# Reading the interface of a minibinder against a Vibrio conjugal transfer protein

The starting design is a 74-residue minibinder that lays a face of β-strands against a conjugal transfer protein from Vibrio parahaemolyticus.

Target sequence: MRKSLLSLYVSTLVMGVIPMTSLMVSPAAYAASDADCSIWLCLPTGFPSGCDDAKSAFKQRIKKLKSPLPDFAGCLLKGAPIRGSEMSMKEGIAALMPDGRYIHDTDCKHYWDAPNDKWVWRPQGCVGTRYYVDTLMDSQPYGERFYYQR

Starting design: MKFRLEDLSKLENGGAAKAIDENGKVYPAFAQIEPNYVVLKSVIDGKLKKKKFKSIDELVKVVENGEEIEFEEV

Modelled complex:
Amino acid sequence: MRKSLLSLYVSTLVMGVIPMTSLMVSPAAYAASDADCSIWLCLPTGFPSGCDDAKSAFKQRIKKLKSPLPDFAGCLLKGAPIRGSEMSMKEGIAALMPDGRYIHDTDCKHYWDAPNDKWVWRPQGCVGTRYYVDTLMDSQPYGERFYYQR
Amino acid sequence: MKFRLEDLSKLENGGAAKAIDENGKVYPAFAQIEPNYVVLKSVIDGKLKKKKFKSIDELVKVVENGEEIEFEEV
């Protein structure tokens, strides 16, 4: 019994240590999924036909509190050439209005209106805060500003 | 519609490129490496489109030779 428990314990430790440290970290850490990397193409174009896998990957990133886009370098393997296309993003916030317009670079917040003894939304009538992403290819705009909620 | 490819990154397992249409409009394109082929992807005319190549070496030759390609719908 004691030799069997020690044997199981040693086997568990060996499997737990070696597989966790060597195999699981290296492949996953450096190979972004195809679906994740396709967000760079699909998000700025509004997730058109053929982008369902990228859309699902995007939703999972937001659910897991990740950046809306994966690291661009992680979608290209190491050893990128001196010359090549680059993509980047700029993030921001906006207040969504009831008519569907956005007031950019402000949140939608609740304030106490002392003269009228009530809580009001600023900007007035706003529905909620939204996040946005602008996507760039070689520092030039690519596609359209994409709005989302966290 | 035909596209010319430029700026292919020289990557061991893939690359990013520009696909340029007949009117000079530029589209980002990603090469995804699979075990037996390479897939070039881009969003063209509101659809994700793909083009398969037998290898990364074939894709590199297409870019270097200035050969035009056509994408297929996914």
């Amino acid at each position: 019994m004691r030799k069997s428990l020690l044997s199981l314990y040693v086997s568990t430790l060996v499997m737990g240590v070696i597989p966790m440290t060597s195999l699981m970290v290296s492949p996953a850490a450096y190979a972004a999924s195809d679906a994740d990397c396709s967000i760079w193409l699909c998000l700025p174009t509004g997730f058109p036909s053929g982008c369902d896998d990228a859309k699902s990957a995007f939703k999972q990133r937001i659910k897991k509190l990740k950046s809306p886009l994966p690291d661009f370098a992680g979608c290209l393997l190491k050893g990128a050439p001196i010359r090549g296309s680059e993509m980047s993003m700029k993030e921001g916030i906006a207040a969504l209005m009831p008519d569907g317009r956005y007031i950019h670079d402000t949140d939608c917040k609740h304030y106490w209106d002392a003269p009228n003894d009530k809580w009001v939304w600023r900007p007035q009538g706003c529905v909620g805060t939204r996040y946005y992403v602008d996507t760039l290819m070689d520092s030039q705009p690519y596609g359209e500003r994409f709005y989302y909620q966290r | 519609m035909k596209f010319r490819l430029e700026d292919l990154s020289k990557l061991e397992n893939g690359g990013a490129a520009k696909a340029i249409d007949e009117n000079g409009k530029v589209y980002p394109a990603f090469a995804q490496i699979e075990p037996n082929y390479v897939v070039l992807k881009s969003v063209i005319d509101g659809k994700l489109k793909k083009k398969k190549f037998k290898s990364i070496d074939e894709l590199v030759k297409v870019v270097e030779n200035g050969e035009e390609i056509e994408f297929e719908e996914v």

Binder P28, F30 and V43 cover a largely hydrophobic target patch that includes W40, L41, F72 and M87. Nearby, binder K41 forms a salt bridge with target D34, and binder L48 pairs its backbone with target S49. Nothing here comes from an experiment: all structures and effects on binding are computed. Each mutant is built on the working design, meaning the best one so far.

## A16L

Q: Binder A16, on strand 2, only grazes target F72, L76 and S85. Does A16L give the target a stronger partner?

A: Yes, the prediction is a stronger partner, and this mutant becomes the working design. Leucine rests against target F72, S85 and E86, probably filling space that alanine's methyl group leaves empty.

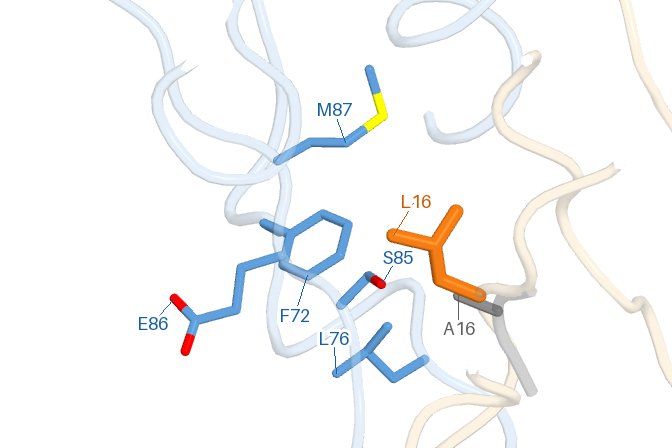
A16L beside target F72, S85 and E86, with the old side chain gray, the new one orange and target residues blue. Dashes in these pictures mark polar contacts in a single prediction; the description keeps to bonds found in a majority of the models.

## G15M+F30V+G46S

Q: Binder F30, on strand 3, contacts target C37, W40, L41, F72 and M87. Binder G15 skims target L76 and L77, and binder G46 skims target P48 and S49. Is G15M+F30V+G46S a better binder?

A: No, it is predicted to be far poorer and is dropped. V30 reaches only target L41, while binder M15 and S46 stay marginal. Lost packing at position 30 is a plausible cause, though the three mutations are not separated.

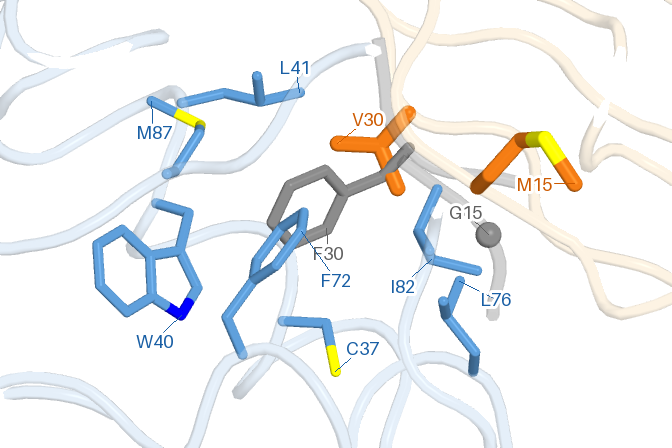
F30V and G15M with target W40, L41, F72 and L76.

## L16Q

Q: Binder L16 lies against target F72, S85 and E86. What does L16Q do to binding strength?

A: Predicted strength falls sharply, so leucine stays. The mutant has no reliable placement on the target. Glutamine is close to leucine in size, which suggests that its polar amide is unwelcome beside the ring of target F72.

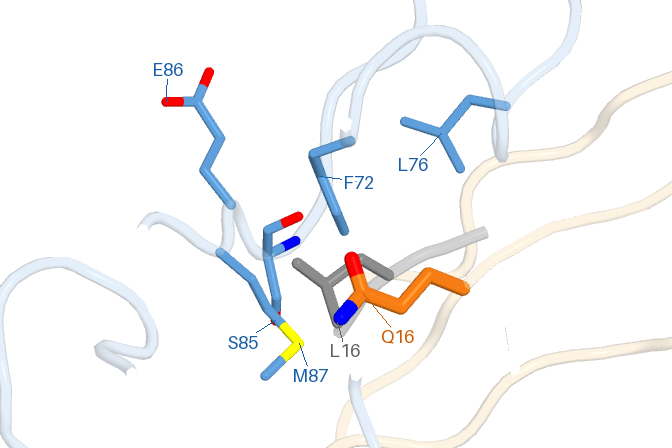
L16Q near target F72, S85 and M87.

## L48S

Q: Binder L48, on strand 5, shares a backbone hydrogen bond with target S49 and leans on target G50. Does L48S make a stronger partner?

A: No, it is modelled as weaker and is set aside. Serine still bonds to the target S49 backbone and touches G50, but binder K41 loses its hydrogen bond to target S38. Leucine's nonpolar bulk may help seat this edge.

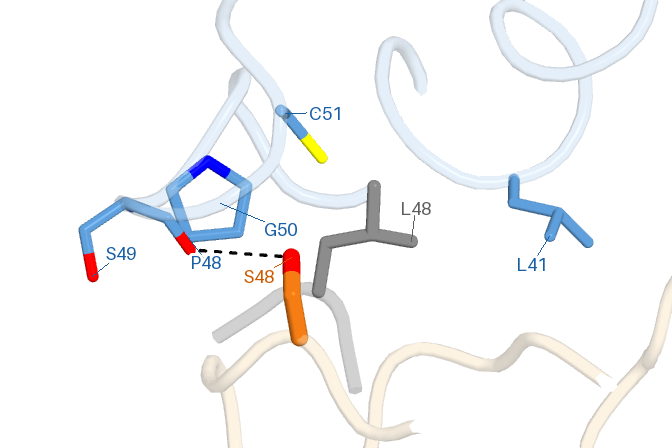
L48S beside target S49, G50 and C51.

## D7I

Q: Binder D7, on strand 1, sits near target D138, another negative charge. Is the D7I version the better binder?

A: No, it is expected to bind more poorly, and D7 remains. Isoleucine removes the repulsion but finds no lasting contact. Binder L16 also loses target S85, and binder F30 loses target W40 and F72. This position may simply suit a polar side chain, although the contacts leave the cause unclear.

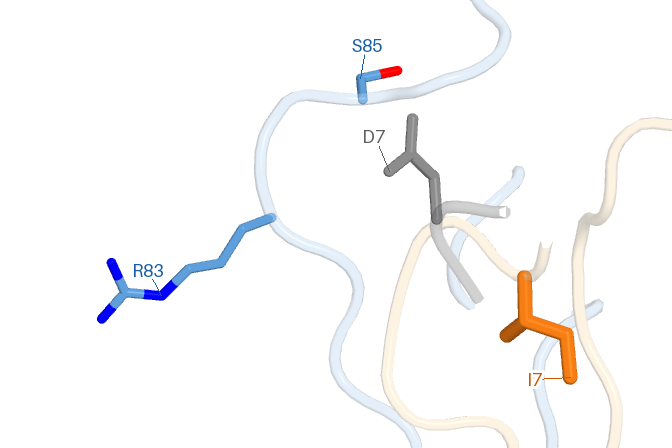
D7I with target R83 and S85.

## D7E+Q32F

Q: Binder D7 lies near target D138, while binder Q32, on strand 3, touches and hydrogen-bonds to target D34. How does D7E+Q32F affect binding strength?

A: Computed strength increases, and both mutations join the working design. E7, still near target D138, gains a hydrogen bond to target S85, perhaps through its longer reach. F32 gives up a hydrogen bond but covers target D34 and C37. Either mutation could supply the gain.

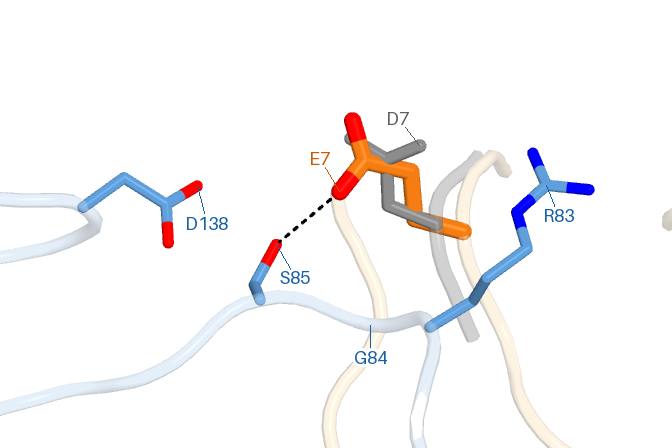
D7E near target R83, S85 and D138.

## E7A+V43Y

Q: Binder E7 bonds to target S85, and binder V43, on strand 4, nestles against target L41 and T45. Does E7A+V43Y offer the target a stronger partner?

A: No, the prediction is a much weaker one, and neither mutation is kept. No dependable pose emerges. Alanine cannot make glutamate's side-chain hydrogen bond, and tyrosine may be too bulky for valine's place against the target helix.

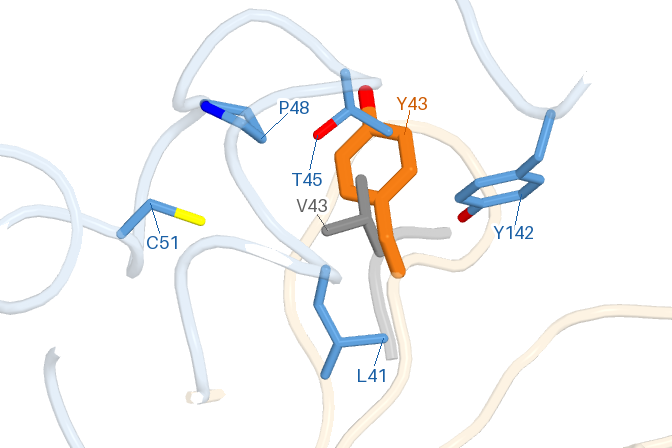
V43Y beside target L41, T45 and P48.

## F30M

Q: Binder F30 now touches target C37, W40, L41, F72, C75 and M87. Is F30M a better binder than the working design?

A: Yes, it is predicted to be better and is carried forward. Methionine contacts just target C37 and L41, while binder L11 gains target L76. The shorter contact list does not explain the gain; possibly a flexible hydrophobic chain lets the surrounding interface settle more comfortably than a rigid ring does.

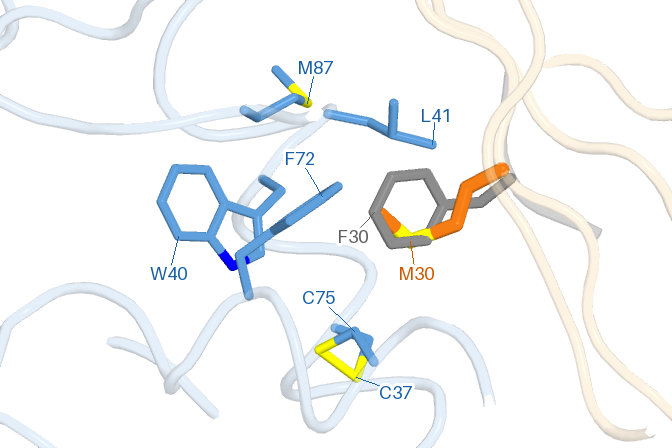
F30M among target C37, W40, L41 and F72.

## K10T+L11M

Q: In a binder loop, K10 brushes target A80 and P81, and L11 rests on target L76, L77 and A80. What is the impact of K10T+L11M?

A: Modelled binding strength drops steeply, so the pair is discarded. T10 only grazes target I82 and M11 holds no stable contact, although binder E7 gains a backbone hydrogen bond with target S85. Losing leucine's packing may matter most, but it is not tested alone.

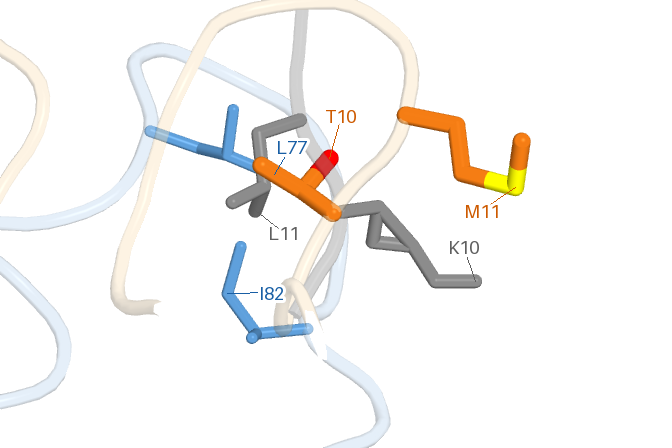
L11M and K10T near target L77 and I82, with the old binder laid onto the new pose.

## E12A+L16Y+L48T

Q: Binder E12 touches target L77; binder L16 meets target F72, S85, E86 and M87; and binder L48 covers target C42, G50 and C51 while bonding to S49. Does E12A+L16Y+L48T make a stronger partner?

A: No, it is computed to be weaker, and the working design stands. A12 loses its hold, Y16 keeps only target F72 and M87, and T48 retains target S49 and G50 but neither cysteine. Packing thins at all three sites, so the cost may be shared.

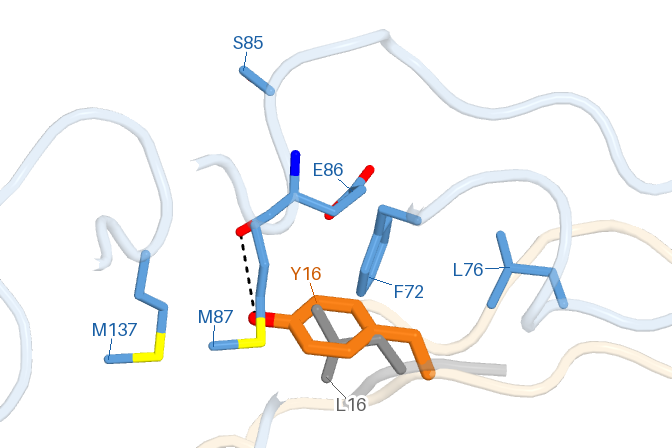
L16Y with target F72, S85, E86 and M87.

## K10E+V26E+F32Q

Q: Binder K10 lightly touches target A80 and P81, binder V26 rests on target M137, and binder F32 covers target D34 and C37. Is K10E+V26E+F32Q the better binder?

A: Yes, it is predicted to be, and it becomes the working design, restoring the original Q32. The pose shifts. E10 meets target R83 through packing, a salt bridge and a backbone hydrogen bond. Q32 bonds to the backbone of target A32 and S33, while E26 has no persistent partner.

Binder L8 now pairs with the target S85 backbone and binder S9 touches target G84, whereas binder E7 leaves target S85 and D138. The newly attached loop is a plausible source of the gain, but no single mutation can be credited.

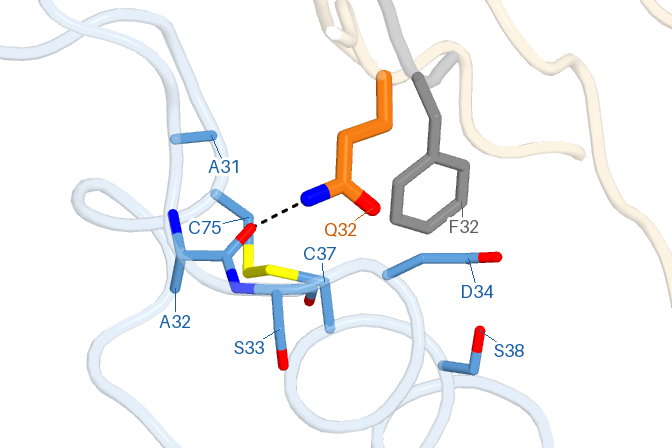
F32Q beside target A32, S33, D34 and C37.

## L16P+M30P

Q: Binder L16 contacts target F72, S85, E86, M87 and M137, and binder M30 contacts target C37, W40 and F72. How does L16P+M30P change binding strength?

A: Expected strength decreases greatly, and the mutant is rejected. Its position on the target is uncertain. Proline lacks a backbone amide hydrogen and restricts the chain, so it probably distorts both strands as well as removing hydrophobic reach.

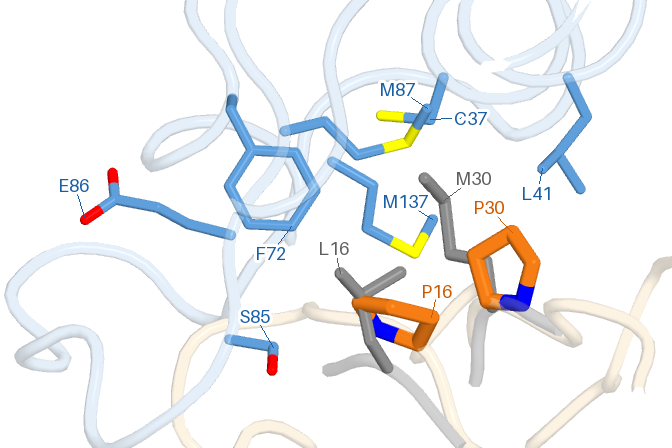
M30P and L16P laid onto the earlier design's pose, near target C37, F72 and M87.

## K41L

Q: Binder K41, on strand 4, forms a salt bridge with target D34, hydrogen-bonds to that residue's backbone and to target S38, and lies along target S38 and L41. Does K41L yield a stronger partner?

A: No, a far weaker one is predicted, so lysine stays. No trustworthy pose is found. Leucine could mimic lysine's nonpolar stem but not its charged tip, which suggests that those polar bonds anchor the binder.

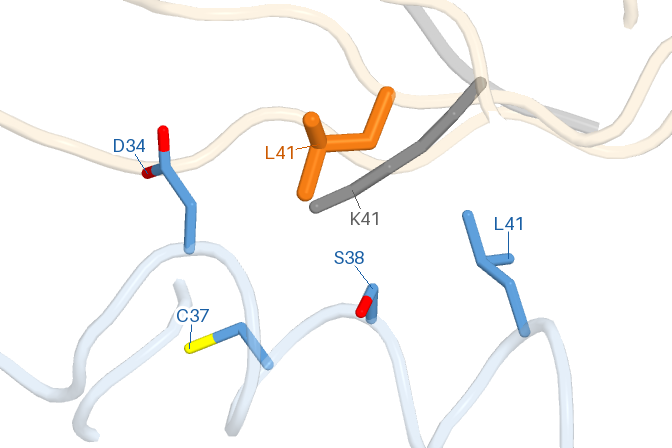
K41L with target D34, S38 and L41.

## M30Q

Q: Binder M30 sits against target C37, W40 and F72. Is the M30Q version a better binder?

A: No, it is modelled as much poorer, and methionine is retained. The complex has no well-defined arrangement. Glutamine is similarly long and flexible, so the likely problem is burying an amide against aromatic rings.

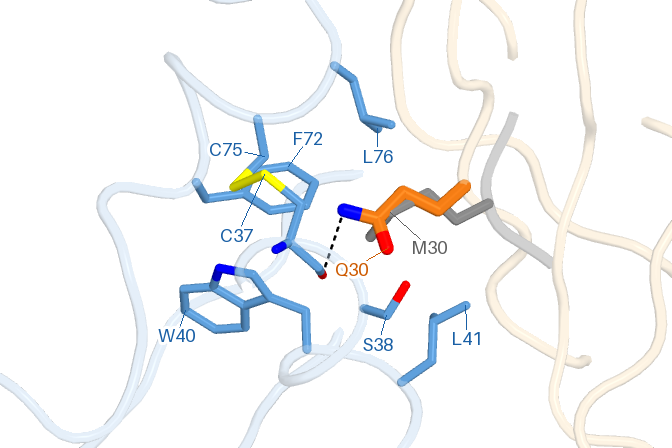
M30Q among target C37, W40 and F72.

## G14T+L16R

Q: Binder G14, in a loop, just reaches target L76, while binder L16 contacts target F72, S85, E86, M87 and M137. What does G14T+L16R do to binding strength?

A: Predicted strength falls heavily, and neither mutation is adopted. The binder cannot be placed reliably. Arginine would bring charge into a largely hydrophobic site, and threonine might strain a turn that glycine allows.

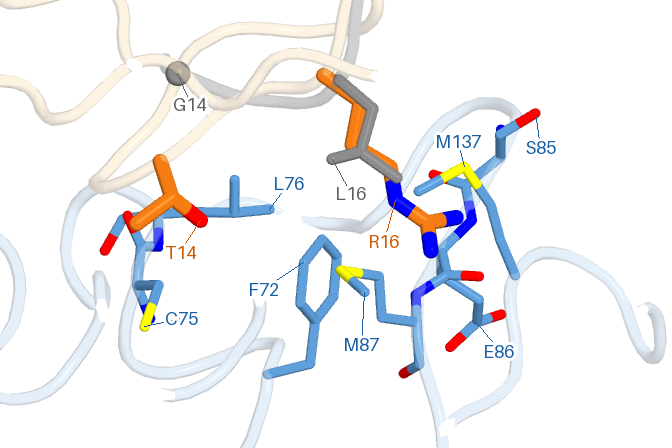
L16R and G14T laid onto the earlier design's pose, near target F72, L76 and M87.

## L48E

Q: Binder L48 covers target C42, G50 and C51 and pairs with the target S49 backbone. Does L48E give the target a stronger partner?

A: No, it is computed to be far weaker, so leucine remains. No convincing pose results. A carboxylate here would probably have to shed water with no positive partner to compensate.

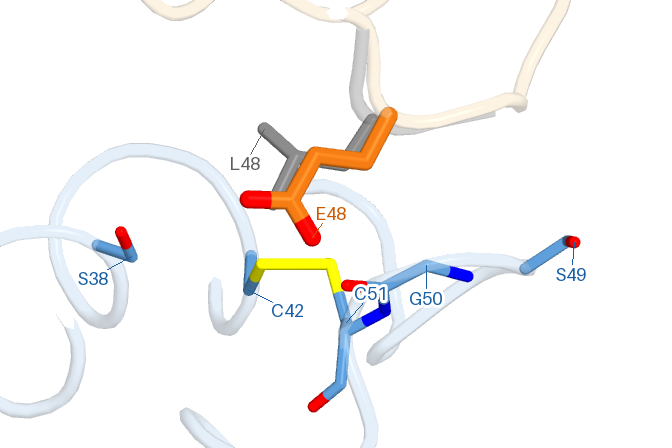
L48E laid onto the earlier design's pose, beside target C42, S49, G50 and C51.

## D7E+K10E+A16L+V26E+F30M

The best design overall carries these five mutations and is predicted to bind far better than the start, with a confidently modelled interface.

Final design: MKFRLEELSELENGGLAKAIDENGKEYPAMAQIEPNYVVLKSVIDGKLKKKKFKSIDELVKVVENGEEIEFEEV

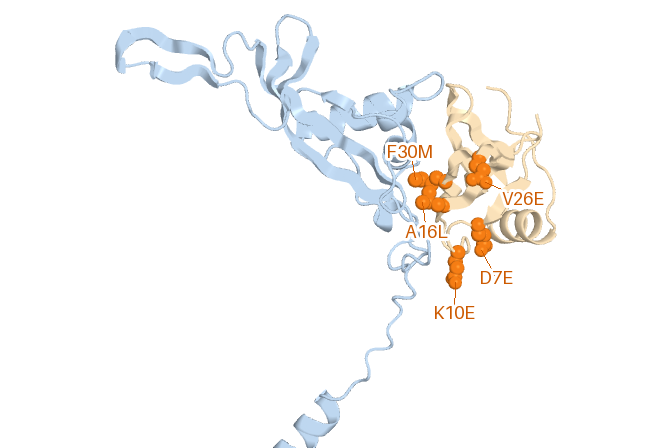
The whole final complex, with the target pale blue, the binder pale orange and side chains that differ from the start as orange spheres.

## What this target wants

The predictions favor medium-sized hydrophobic side chains around target F72: leucine at binder position 16 and methionine at 30. They also favor lysine at 41, facing target D34 and S38, and leucine at 48, over target C42, G50 and C51.

Less directly, combined mutations support keeping binder L11 and a compact V43, and placing glutamate at 10 opposite target R83, with the neighbouring loop backbone bonded to the target.

The predictions argue against glutamine at 16 or 30, serine or glutamate at 48, leucine at 41 and isoleucine at 7. Proline in the contact strands, arginine or tyrosine at 16 and valine at 30 also look best avoided, though each appears only alongside other mutations.